A protein surface that mixes hydrophobic side chains, charged groups and exposed backbone poses a problem for any binder: it must cover the greasy parts without leaving polar atoms cut off from water and unpaired. Here that surface belonged to an aspartyl protease from an Acidobacteriota bacterium, and the binder was a nanobody. All structures and binding effects were computed, and none was measured.

Target sequence: MGLFKSKLAVWNPASPARVEELELLVDTGASYSWFLRQRIEALGIRPTGRMQFRTIDGRVLEREVAPVFVRSDGHVGGDTIVVAESGDAEVLGAHTVESLGLAADPVQKKLIPTVGMALTGMIKD

Starting nanobody: QVQLVESGGGLVQAGGSLKVSCAASGRTVSDLVTAWFRQAPGKEREFVSGIYRVGVTHYADSVKGRFTISRDNTKNTVSLQMDSLKPEDTAVYYCAATESSYDGYTVYNDFDYWGQGTQVTVSS

A model of the two together, with the target as the first chain:
């Protein structure tokens, strides 16, 4: 089985004292993470926009998006996530995992640190 | 590089049941979004059912409650159990797959891999 769950702490950028622990399926084939609306509301996070998605049946659906800060195993990141409605899956997607400086390892069934490439000193702006 | 082969089609009487299966090679089915489409003579190909990588399932309204999609990672297959069959279910059934997730653009025309199809005929 290539999918695994990972624990993630999530909080509101505007109100960082309240932190919620989640356990989500990791699917880096998904670009965005999807968190259920009740979790977003419990953290006091206000949606900031909308995005359109096309489902495998050809329909177009629209979902709100919201900013979150996240932590996994001491790695901190931030992302814009999709506010999931009833019937949607909750997943930890590629953008959020990358924001943490991590990658999915489906063999070990965990998130592991990555080493990024630095382009410092080469761009003068 | 992914190959899909359907099997299990045939002739069945209305009200009967039939199971079609899709064997995948080149990739594990749990790493794919997979779906069944069907095409009757003179009609456009239409979505029947799909299963996302994370296991969420979806059905066309016309088959809800009668058809069940399932995945077997040991056999590397995706199957469609079709119950309470009607003559209007008569079609060639195609297995399709893509590596995209449900938050990518995946429409019935955008699947990367397709099988050759299996005929299902439901007699009155």

Residues are numbered sequentially along each chain, not by an antibody scheme. In the starting model, the binder's Val33, Phe47, Tyr52 and Phe111 gathered around the target's Ile56. In CDR2, Arg53 formed a salt bridge with target Asp27, and Val54 lay against target Leu3, Asp27 and Val91. In CDR3, Asp103 hydrogen-bonded to the backbone of target Ser31 and Tyr32. Each step mutated the baseline, meaning the best nanobody so far, and was compared with it.

Against the target, Thr106 to Val made for a worse predicted binder. This CDR3 threonine had only grazed target Arg54 and Thr55, and the variant could not be placed reliably. Valine swaps a hydroxyl for a methyl, so polarity may have mattered, though such light contacts did not explain the loss.

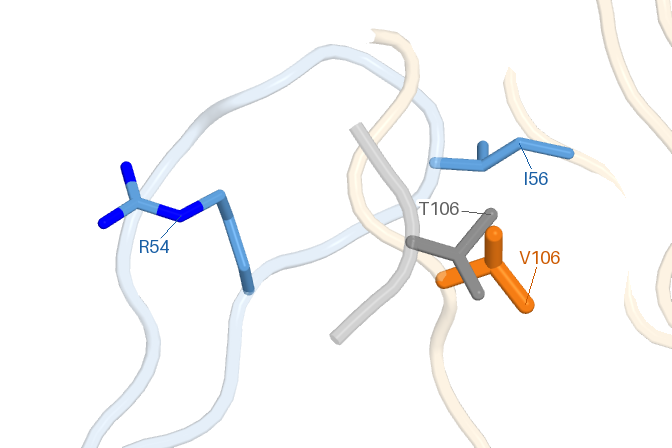
Thr106 to Val near target Arg54 and Ile56, with the old side chain gray, the new one orange and target residues blue. Dashes in these pictures mark polar contacts in a single prediction; some don't hold up in repeat predictions, and the text doesn't count them.

For Ser30 to Glu, the computed call was no real difference. In CDR1, serine had brushed target Gly2, and glutamate reached Met1 and Leu3 as well, just as lightly. The new charge found no partner, and the baseline stayed.

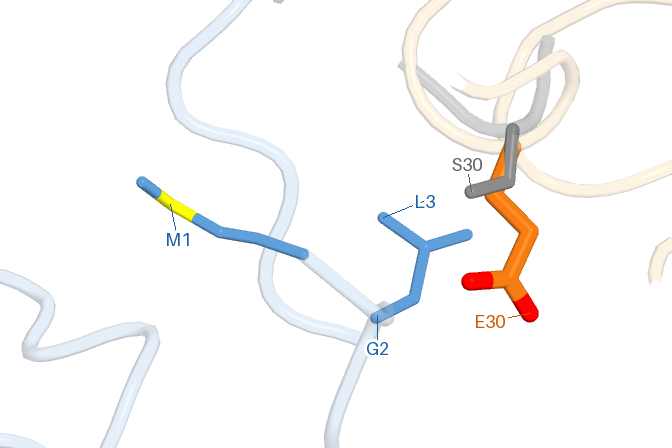
Ser30 to Glu beside target Met1, Gly2 and Leu3.

Should Gly104 be changed to Trp, the prediction went, recognition of the target would improve greatly. Glycine had made no lasting contact from CDR3, whereas the indole ring settled against target Trp34, Asp88 and Ala89, probably covering surface that had been left bare. Binder Ser101 left target Gly29, but Val54 reached target Leu25, Tyr102 paired backbones with target Ser31, and Asp103 hydrogen-bonded to target Trp34. This became the baseline.

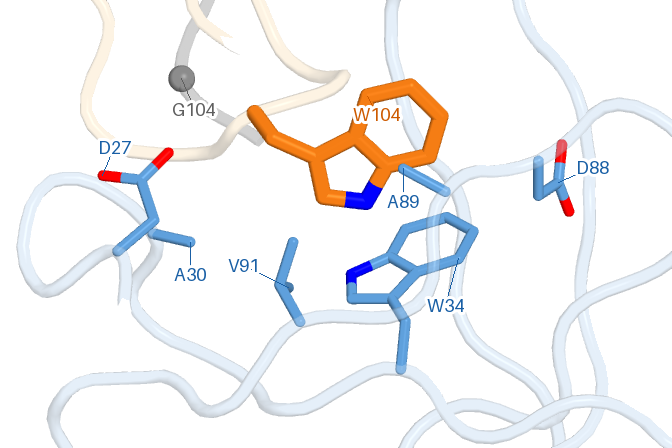
Gly104 to Trp near target Trp34, Asp88 and Ala89, with the old binder laid onto the new pose.

The predicted effect of Tyr52 to Phe on binding was strongly detrimental. The ring still touched target Ile56, but without the hydroxyl its hydrogen bond to that residue's backbone was gone. Binder Val33 also lost Ile56, and the newly gained hydrogen bonds of Tyr102 and Asp103 disappeared. One hydroxyl apparently helped position the wider interface, and the mutation was dropped.

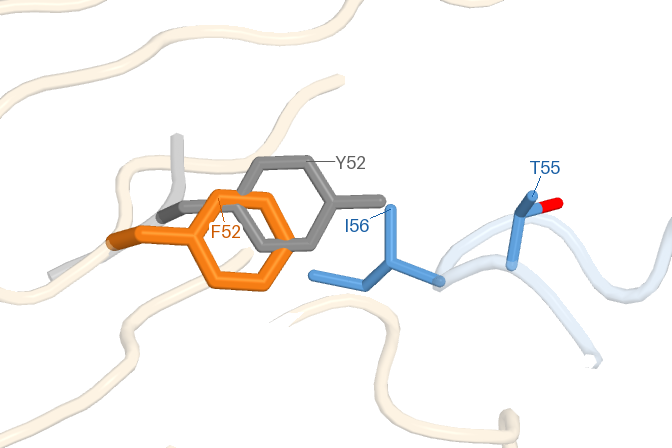
Tyr52 to Phe beside target Thr55 and Ile56.

The modelled outcome of Arg53 to Pro, Val54 to Ala and Thr106 to Val together was a large loss of engagement, with no dependable placement. Proline could not replace arginine's salt bridge to target Asp27, and alanine offered less to the patch around target Leu25 and Val91. Val106 had already fared worse alone, so the blame could not be apportioned. None was kept.

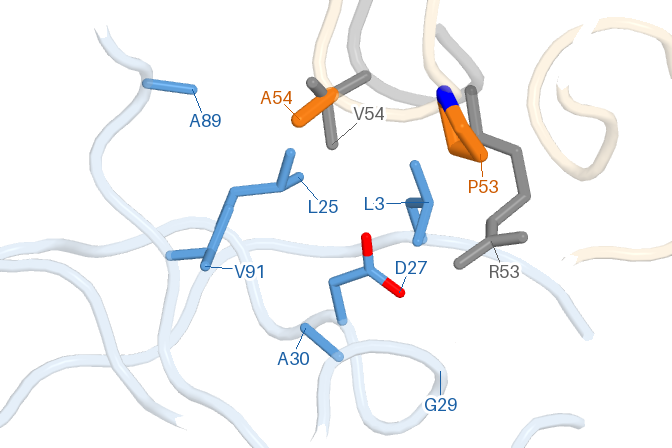
Val54 to Ala and Arg53 to Pro near target Leu3, Leu25, Asp27, Gly29 and Val91.

Ile51 to Val with Tyr52 to Arg sharply weakened predicted binding, leaving the complex uncertain. Ile51 had merely skimmed target Ile56, while Tyr52 had both covered it and bonded to its backbone. Losing the tyrosine was the likelier cause, given the phenylalanine result, but this discarded pair did not isolate it.

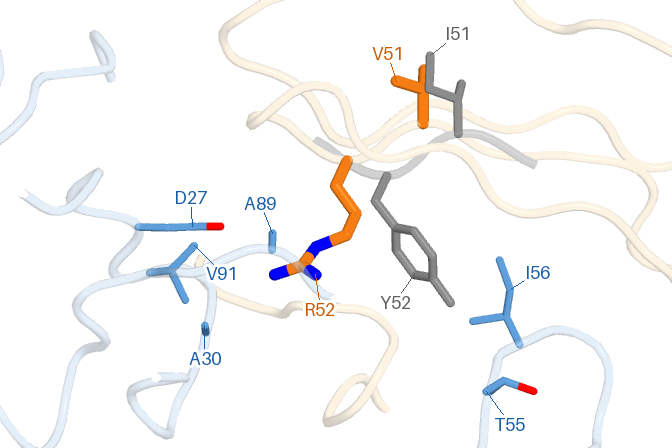
Tyr52 to Arg and Ile51 to Val near target Asp27, Thr55 and Ile56.

Val54 to Tyr with Asp103 to Val made for a much worse binder in the calculation, with no convincing fit to the target. Tyrosine may have been too bulky for valine's place among target Leu3, Leu25, Ala89 and Val91, and Val103 could not reproduce aspartate's side-chain hydrogen bond to target Trp34. Either could have been responsible, and the baseline stood.

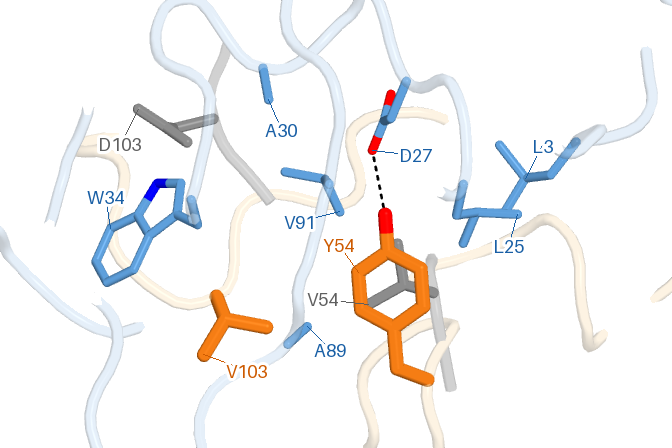
Val54 to Tyr and Asp103 to Val near target Leu25, Trp34, Ala89 and Val91.

For Gly50 to Arg, the predicted call was far worse. This CDR2 glycine had sat just within reach of target Ile56, and the variant found no trustworthy orientation. There was probably no room for a long, charged side chain, so glycine remained.

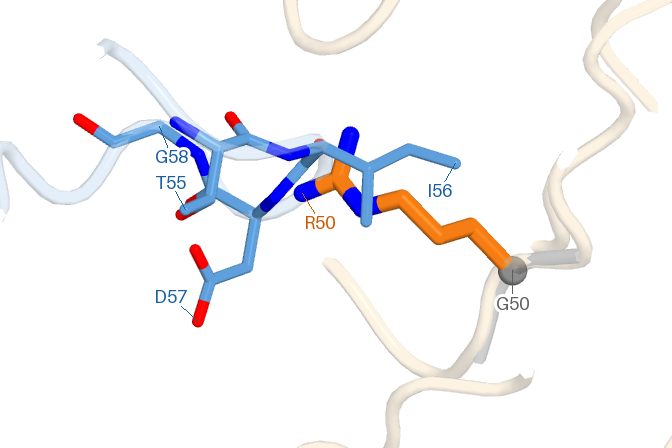
Gly50 to Arg near target Thr55, Ile56, Asp57 and Gly58, with the variant laid onto the earlier design's pose.

Were Asp103 changed to Tyr, recognition was expected to deteriorate severely. Aspartate had hydrogen-bonded to target Trp34 and paired backbones with target Gly29, while tyrosine held no stable contact. Binder Tyr102 also lost its bond to target Ser31, and Trp104 slipped from target Asp88. The large ring seemed to unsettle its neighbors, and it was not retained.

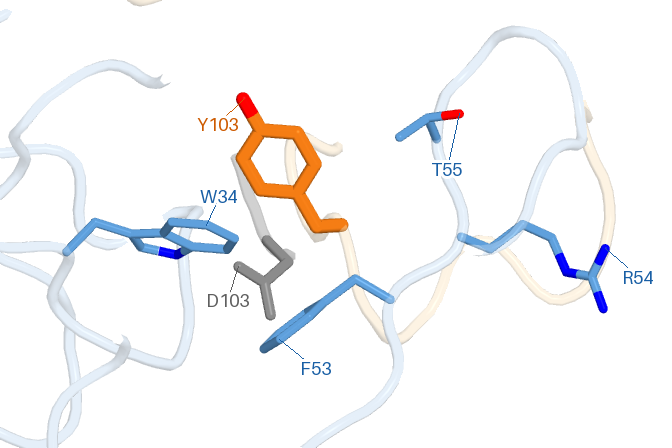
Asp103 to Tyr near target Trp34, Phe53, Arg54 and Thr55, with the old binder laid onto the new pose.

The computed effect of Tyr105 to Lys with Thr106 to Gln was favorable. Tyrosine had rested against target Trp34, Phe53, Thr55 and Leu61. Lysine kept Trp34 and Thr55 and added a salt bridge to target Asp88, despite the like charge of target Arg63 nearby. Glutamine met target Phe53 and hydrogen-bonded to the backbone of target Arg54, which threonine had hardly reached. Binder Val107 gained target Thr55, while Phe111 lost target Ile56 and Asp61 lost a salt bridge to target Arg59. The new polar pairings plausibly outweighed these losses, and both mutations entered the baseline, sharing the credit.

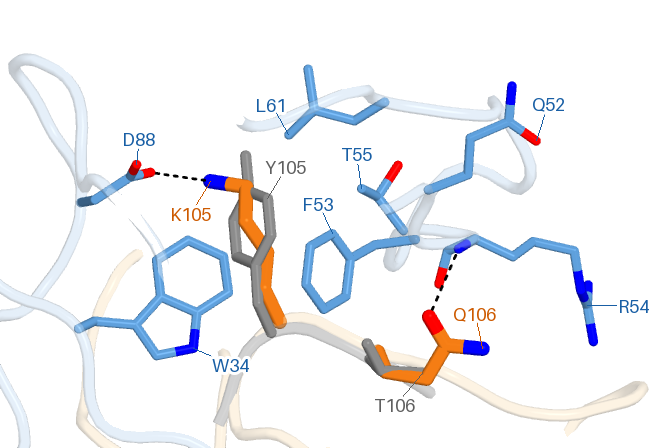
Tyr105 to Lys and Thr106 to Gln among target Trp34, Phe53, Arg54, Thr55 and Asp88.

The predicted outcome of Tyr52 to Leu, Arg53 to Glu and Asp103 to Tyr was a heavy loss, with no credible complex. Leucine lacked the hydroxyl for the target's Ile56 backbone, glutamate put a negative charge where arginine had paired with target Asp27, and Tyr103 had already done badly alone. All were set aside.

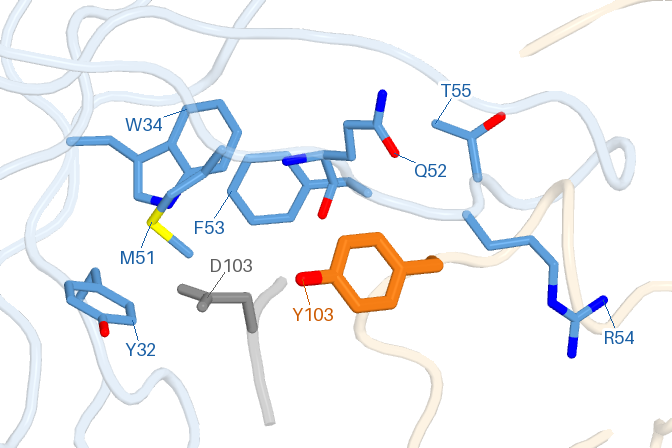
Asp103 to Tyr near target Tyr32, Trp34 and Phe53, with the variant laid onto the earlier design's pose.

Asn109 to Arg left predicted binding essentially unchanged. Both residues hydrogen-bonded to target Arg54 through their own backbone, which probably made the side chain unimportant. The baseline kept asparagine.

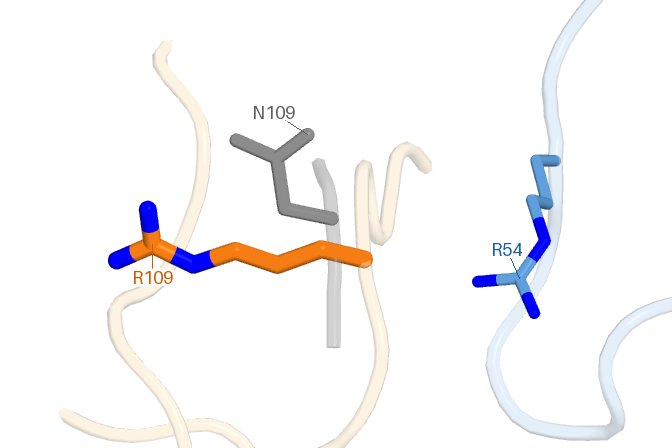
Asn109 to Arg beside target Arg54.

Against the target, Arg53 to Val with Lys105 to Tyr made for a far worse modelled binder. Val53 touched only target Leu3, and the restored Tyr105 only target Phe53, so the salt bridges to target Asp27 and Asp88 both vanished. Other contacts shifted, with binder Val33 leaving target Ile56 and Asp61 regaining target Arg59. The missing positive charges were a plausible cause, though their effects were not separated, and the baseline held.

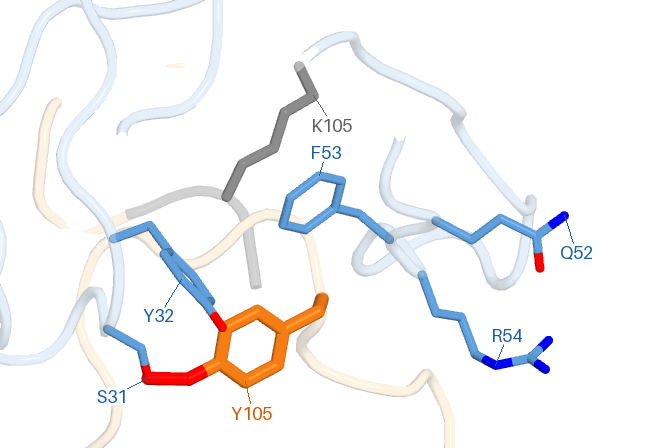
Lys105 to Tyr near target Tyr32, Phe53 and Arg54, with the old binder laid onto the new pose.

For Asp31 to Asn, Ser101 to Leu and Asp103 to Asn together, the computed call was better. Asn31 gave up aspartate's hydrogen bond to the backbone of target Met1. Where Ser101 had grazed target Gly29, Leu101 hydrogen-bonded through its backbone to target Ser31. Asn103 lay against target Trp34, replacing aspartate's contacts with target Tyr32 and Phe53. Binder Tyr102 now touched target Tyr32 and paired backbones with it, although Gln106 lost its bond to target Arg54. Closer backbone pairing may have explained the gain, but no single mutation could be credited. All three joined the baseline.

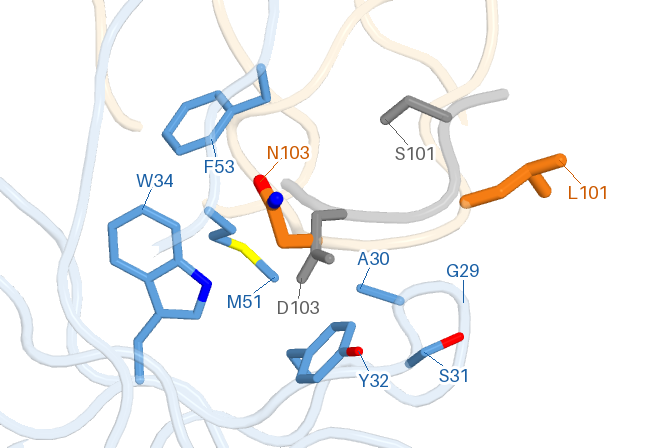
Asp103 to Asn and Ser101 to Leu near target Gly29, Ser31, Tyr32 and Trp34.

Should Tyr52 to Ala, Tyr108 to Asn and Phe111 to Tyr be made together, recognition was predicted to deteriorate sharply. The variant could not be positioned with confidence. Tyr108 had held no persistent contact and Phe111 had only brushed target Ile56, so suspicion fell mainly on the loss of Tyr52's ring and hydroxyl. The baseline was kept.

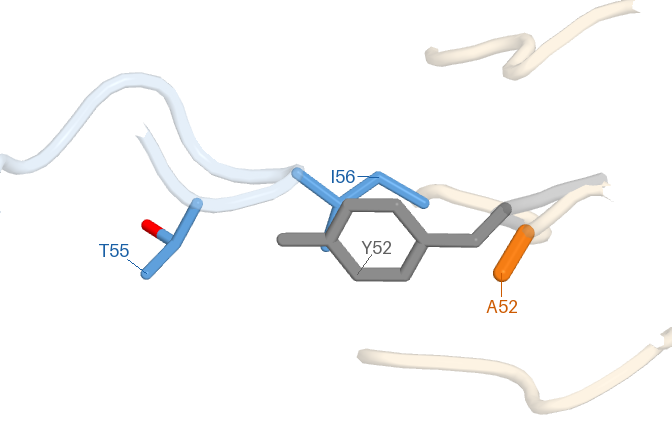
Tyr52 to Ala beside target Thr55 and Ile56.

The best design therefore carried Asn31, Leu101, Asn103, Trp104, Lys105 and Gln106. Its interface was modelled with confidence, and it was predicted to bind far better than the starting nanobody.

Final nanobody: QVQLVESGGGLVQAGGSLKVSCAASGRTVSNLVTAWFRQAPGKEREFVSGIYRVGVTHYADSVKGRFTISRDNTKNTVSLQMDSLKPEDTAVYYCAATESLYNWKQVYNDFDYWGQGTQVTVSS

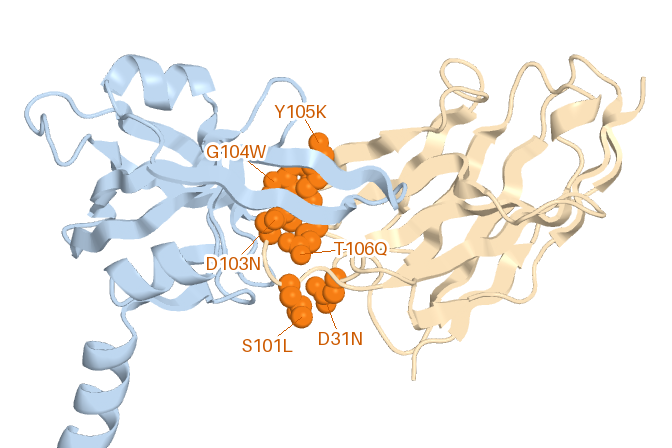
The whole final complex, with the target pale blue, the binder pale orange and side chains that differ from the start as orange spheres.

The predictions favored a binder that surrounded target Ile56, with Tyr52 supplying both a ring and a hydroxyl and Gly50 staying small. The clearest single gain came from a large aromatic, Trp104, against target Trp34, Asp88 and Ala89. The better designs also set Arg53 opposite target Asp27, Lys105 opposite target Asp88 and a compact Val54 near target Leu25, although these positions were only varied in combinations. They ran the CDR3 backbone along target Ser31, Tyr32 and Arg54, with a small polar residue at binder position 103 and a polar one at 106. Binder positions 30 and 109 tolerated the mutations tried without benefit. The changes to avoid were replacing Tyr52, adding bulk at 50 or 103, putting valine at 106 and, less certainly, removing the positive charges facing the target's aspartates.